Q: The target is a bacterial thioesterase family protein: MAQEVNNGYRHILPIQIRFNDVDKFGHVNNTVYFQFYDTAKTEYFATVCEDVDWERVAIVVAKIEADFVSQIKAGDHIAARTRTMKIGNKSFHLEQDIIDVDTLEVKCRCASVMVLYDLEHHQTMPFPEAWRQAIRQYDGLE

The starting design is a 78-residue minibinder: SEQFDREFDKALRKALEIGEEIIREYGLRPEQQDIESQSKETEDLLEFRFFFFRVDFDDDGDPHVELLDSVTFEAPLN

In silico complex, binder last:
């Protein structure tokens, strides 16, 4: 029987809330949520795709749609979850959320379209086949 | 680290100002710009690179990405 741990997410990154992330009312600013997503995106690809040369490659966010379900407060224990939902020719469709690890409540989520950019040759590029296969295996696509 | 976070925040503030100038220069809507960063730590140095991308979608809905500018900030590692 397959385990449905973490609602279909395999990649989970605990997030440390910093002092400067929190406003004077004890809440994390909405703009900081996107920094959490970006950190989790980077760690996800580093985990799933071997030999990523970050000096030669950038993952560009071409589109992002976000839901702010409830406020994250200072002292919440949170984690970001990341998975690929669809692999296009030159784009990936990611889904991410941030959960409270104690209650399993989803605090926010986003869906995004990512494009791989070759920084050396100044052009968009398709994801290498090895990366595509690794992502499919990691997130159970196909 | 606390030093990395402090230096990154300083670099990010400068990069966001540059991003606003790029939006004005190219006549972009804010959602057409994506700013990506990379960091590197060497023995003596923190290096932060920021890349300013223009994003457009063609008539078929496919994304097209162009790098408009990049900047690098360095800070000594104590």
């Amino acid at each position: 029987m397959a385990q449905e741990v973490n609602n279909g997410y395999r990649h989970i990154l605990p997030i440390q809330i910093r002092f400067n992330d929190v406003d004077k009312f004890g809440h994390v600013n909405n703009t900081v949520y996107f920094q959490f997503y970006d950190t989790a995106k980077t760690e996800y690809f580093a985990t799933v795709c071997e030999d990523v040369d970050w000096e030669r490659v950038a993952i560009v966010v071409a589109k992002i749609e976000a839901d702010f379900v409830s406020q994250i407060k200072a002292g919440d224990h949170i984690a970001a979850r990341t998975r690929t939902m669809k692999i296009g020719n030159k784009s990936f469709h990611l889904e991410q959320d941030i959960i409270d690890v104690d209650t399993l409540e989803v605090k926010c989520r986003c869906a995004s379209v990512m494009v791989l950019y070759d920084l050396e040759h100044h052009q968009t590029m398709p994801f290498p086949e090895a990366w595509r296969q690794a992502i499919r295996q990691y997130d159970g696509l196909e | 680290s606390e030093q990395f976070d402090r230096e990154f925040d300083k670099a990010l503030r400068k990069a966001l100002e540059i991003g606003e100038e790029i939006i004005r220069e190219y006549g972009l809507r804010p959602e057409q710009q994506d700013i990506e960063s990379q960091s590197k730590e060497t023995e003596d140095l923190l290096e932060f690179r920021f890349f300013f991308f223009r994003v457009d979608f063609d008539d078929d809905g496919d994304p097209h990405v162009e790098l408009l500018d990049s900047v690098t900030f360095e800070a000594p590692l104590n």

A: All structures and binding effects discussed here are computed, not measured.

Q: What happens with D5L, D34M, F53V and F57Y in the binder?

A: This mutant is predicted to be severely damaging. Originally, D5 on helix 1 forms a salt bridge with target R18, and D34 on strand 1 hydrogen-bonds to the backbone of target V61. On strand 2, F53 covers target A58, V60 and Y117, while F57 meets target A62 and K63. The mutant cannot be placed reliably, and no single mutation can be blamed.

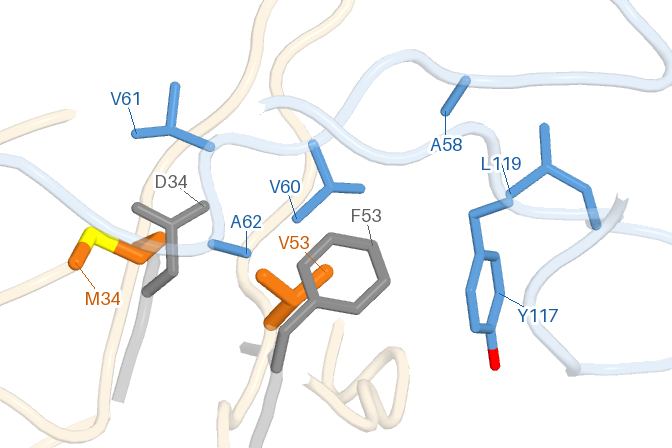
D34M and F53V near target V60, V61 and Y117, with old side chains gray, new ones orange and target residues blue. The close-ups each come from a single predicted structure, whose polar contacts are dashed; the text goes by what most predictions agree on, which may be fewer bonds.

Q: What about L12R?

A: It is expected to enhance affinity, and becomes the best design so far. On helix 1, leucine only grazes target Q35, whereas arginine rests against it. A polar side chain may suit this polar neighbor better.

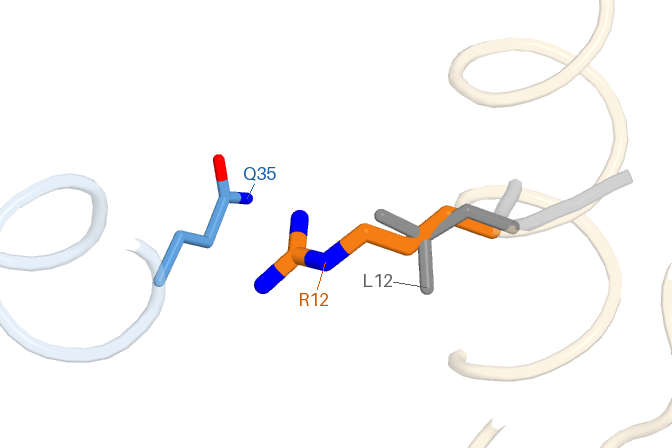
L12R beside target Q35.

Q: And D5W, D34F, V55H and L67M?

A: They rank far lower, with no dependable binding arrangement. Aromatic rings replace the aspartates that bond to target R18 and V61. The nonpolar contacts of V55 with target A62 and of L67 with target Y117 are also at stake, so the cause is unresolved.

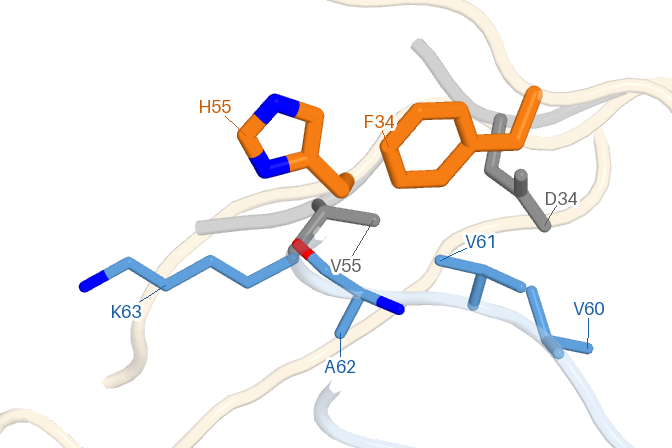
D34F and V55H with target V60, V61, A62 and K63.

Q: How do D34V, Q38K, K40W and V65I fare?

A: Together they are predicted to be very harmful. On strand 1, V34 loses the hydrogen bond to target V61, and W40 trades a salt bridge with target E55 for simple contact. K38 retains glutamine's bonds to the backbone of target W54 and V57. On strand 3, I65 loses target V60. The salt bridge from binder E36 to target K41 also disappears, so several losses may contribute.

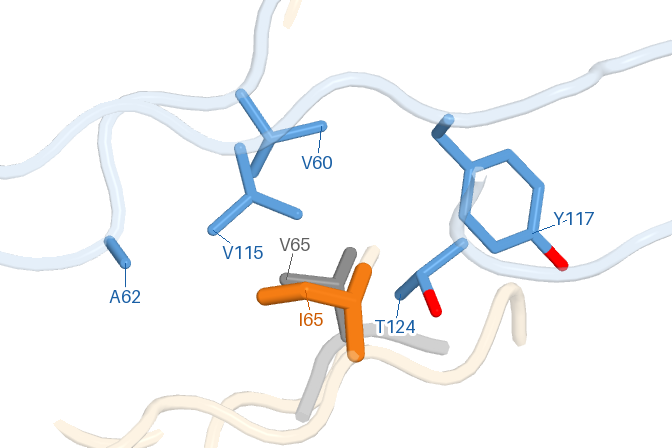
V65I among target V60, A62, V115, Y117 and T124.

Q: What does R12N do?

A: It is predicted to be tolerated, ranking about the same, and R12 stays. Asparagine hardly reaches target Q35, which suggests that arginine's advantage over leucine owes more to polarity than to that contact.

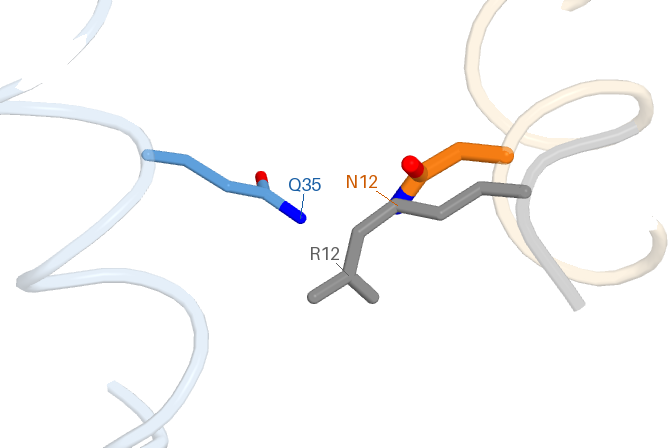
R12N next to target Q35.

Q: What about E36M?

A: This mutation is expected to reduce affinity. E36, on strand 1, sits near the like-charged target D38, but pairs with target K41 and touches target I59 and V60. Methionine contacts only target A58. Losing those interactions apparently outweighs any relief from repulsion.

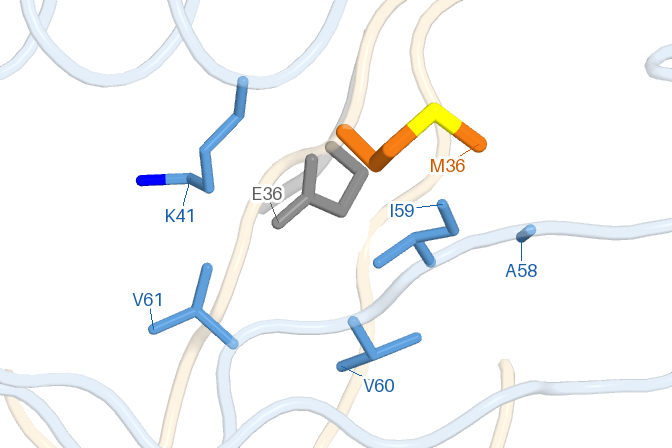
E36M with target K41, A58, I59 and V60.

Q: And D34N, F51L, F53L and F57L together?

A: The mutant ranks far below the best design so far. N34 keeps the bond to target V61, and L51 still meets target L119. However, L53 loses target A58 and Y117, and L57 only brushes target A62. The leucines may cover this surface too thinly, though their effects are not separated here.

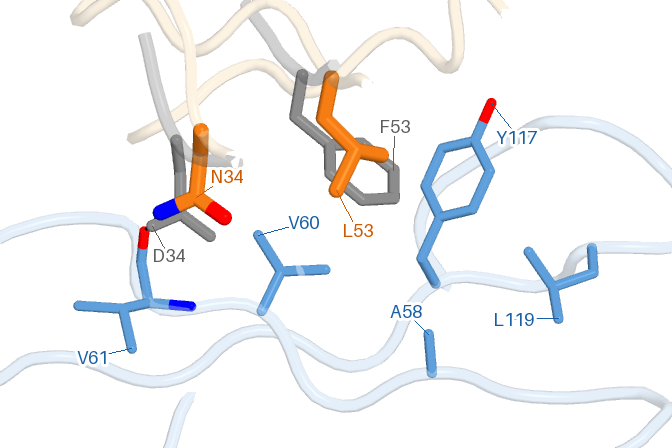
F53L and D34N near target A58, V60, V61 and Y117.

Q: What does D34I do alone?

A: It is predicted to be harmful. Isoleucine still touches target V60, but its side chain cannot hydrogen-bond to the backbone of target V61. Binder E36 picks up a bond there, while F53 loses target A58 and R12 loses target Q35. A polar group at binder position 34 may help keep the interface aligned.

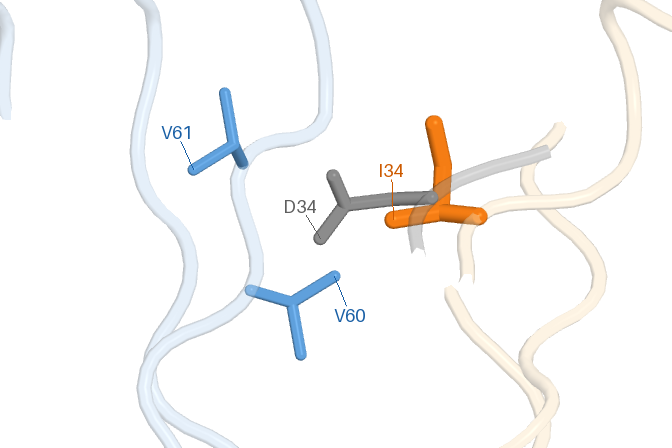
D34I beside target V60 and V61.

Q: How about D5L, E36F, F53I and F57Y?

A: A large drop in affinity is expected, and no trustworthy placement emerges. The set removes the charges that pair with target R18 and K41, and alters two aromatic contacts on strand 2. Any of these could matter.

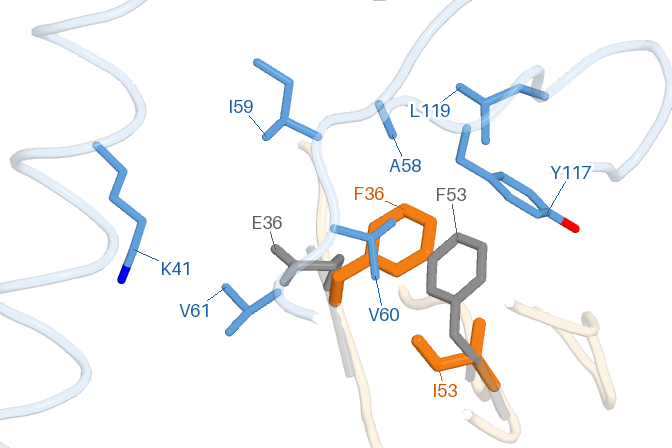
E36F and F53I with target K41, A58, V60 and Y117.

Q: What happens with V65M?

A: It is predicted to be highly damaging. Valine nestles among target V60, V115, Y117 and T124. Methionine keeps these neighbors and adds target A62, so the contacts do not explain the result. Perhaps a long, flexible side chain fits less comfortably than a compact one.

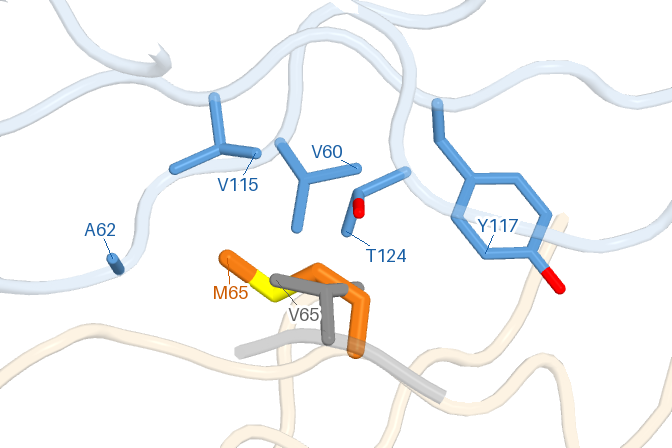
V65M among target V60, A62, V115, Y117 and T124.

Q: And F53I by itself?

A: It ranks far lower. Phenylalanine spans target A58, V60 and Y117, whereas the isoleucine mutant has no reliable position on the target. A smaller, branched side chain probably cannot stand in for the broad ring.

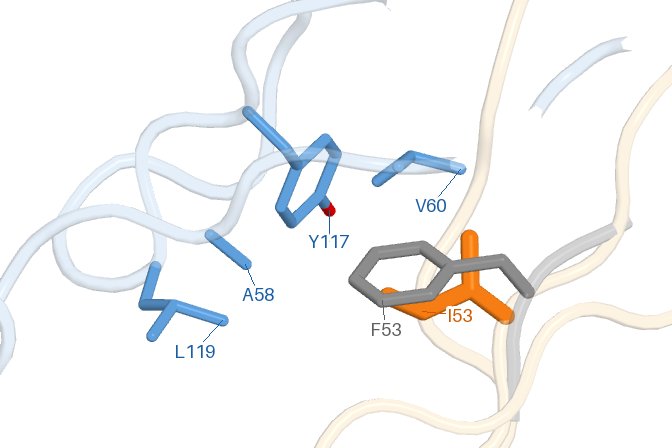
F53I facing target A58, V60, Y117 and L119.

Q: What about F53L alone?

A: This too is predicted to be very harmful. Leucine retains only target Y117, and binder D34 loses its bond to target V61. Both substitutions suggest that this site needs phenylalanine's size and shape as well as its hydrophobicity.

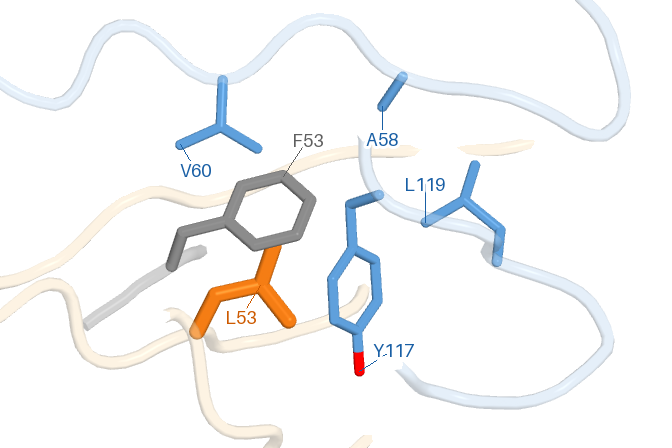
F53L facing target A58, V60, Y117 and L119.

Q: How does V65N fare?

A: It is expected to reduce affinity sharply, and yields no convincing complex. Asparagine is close to valine in size, but burying its amide against target V60, V115 and Y117 would probably be costly.

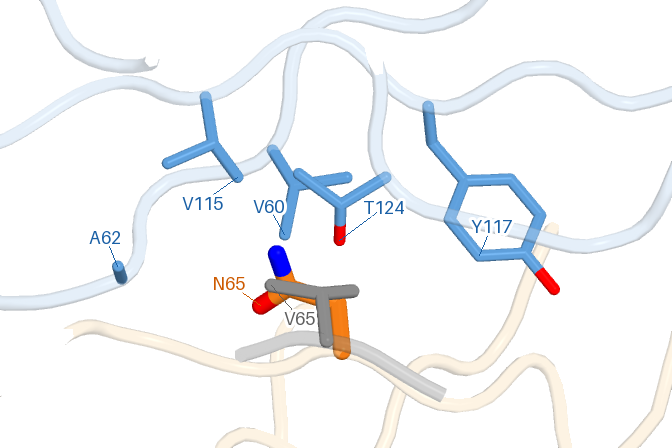
V65N with target V60, V115, Y117 and T124.

Q: What about D5E, E36Q, F57I and L77K?

A: The combination is predicted to be advantageous, and joins R12 in the best design so far. Q36 replaces the salt bridge to target K41 with a hydrogen bond, keeps target I59, and puts no negative charge beside target D38. Elsewhere contacts thin out: E5 scarcely meets target R18, I57 keeps target K63 but loses A62, and binder P63 also loses target A62. Loop position 77 makes no lasting contact before or after. Reduced repulsion is a plausible explanation, but no mutation can be credited individually.

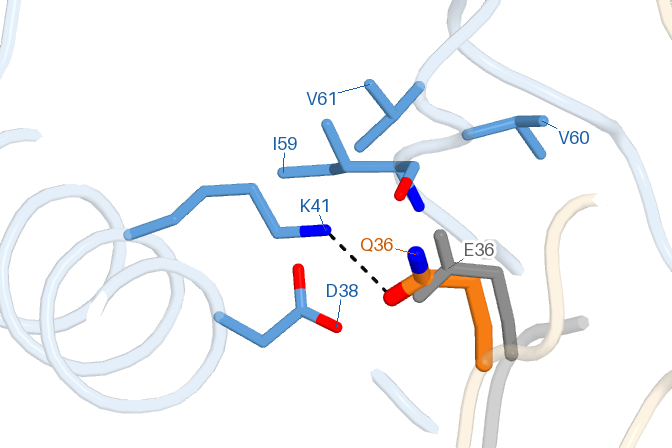
E36Q near target D38, K41 and I59.

Q: And R12L, Q36E, Q38V and F51Y?

A: This mutant ranks lower. L12 largely withdraws from target Q35, and E36 restores both the salt bridge to target K41 and the like charge near target D38. V38 touches target W54 but gives up the backbone bonds to target W54 and V57, while Y51 still meets target L119. Renewed repulsion and lost hydrogen bonds may both contribute.

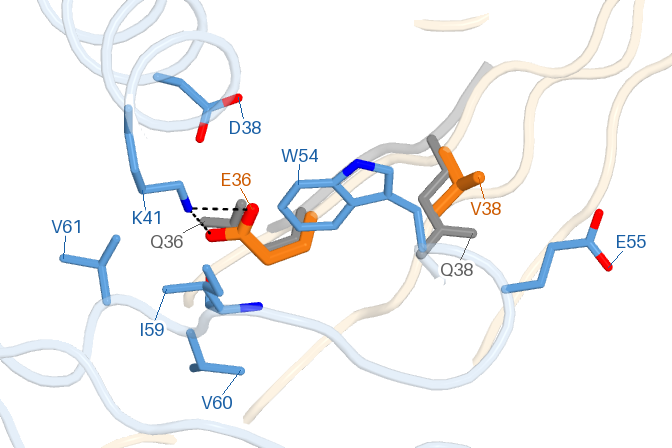
Q36E and Q38V with target D38, K41 and W54.

Q: What does S37H do?

A: It is predicted to be harmless but brings no clear gain, so S37 stays. This strand 1 serine has no consistent target contact, and histidine only skims target D38, probably too lightly to matter.

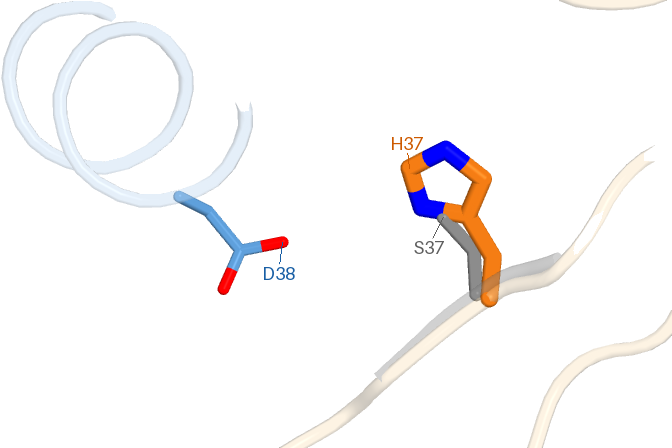
S37H beside target D38.

Q: Which design is best overall?

A: The one carrying D5E, L12R, E36Q, F57I and L77K, which ranks far higher than the start in the predictions: SEQFEREFDKARRKALEIGEEIIREYGLRPEQQDIQSQSKETEDLLEFRFFFFRVDIDDDGDPHVELLDSVTFEAPKN

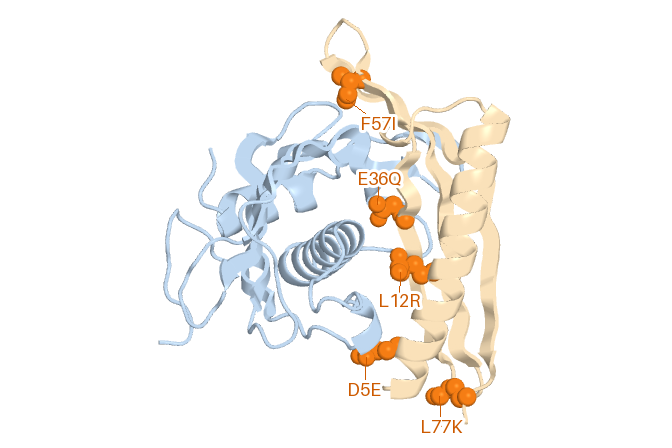
The whole final complex, with the target pale blue, the binder pale orange and side chains that differ from the start as orange spheres.

Q: What does this target want from a binder?

A: The predictions favor a closely fitted nonpolar center. Binder F53 supplies a broad ring over target A58, V60 and Y117, and V65 a compact side chain among target V60, V115, Y117 and T124. Binder F51, V55, I57, P63 and L67 surround them, though their individual requirements are less clear.

Along strand 1, the favored side chains are polar: D34 for the backbone of target V61, Q36 for target K41, Q38 for the backbone of target W54 and V57, and K40 for target E55. The evidence for the last three choices comes mainly from combined mutations. On helix 1, arginine or asparagine suits position 12, and D9 pairs with target R18 in the final model.

The predictions argue against isoleucine or leucine at binder position 53, a longer or polar side chain at 65, and nonpolar replacements at 34 and 36.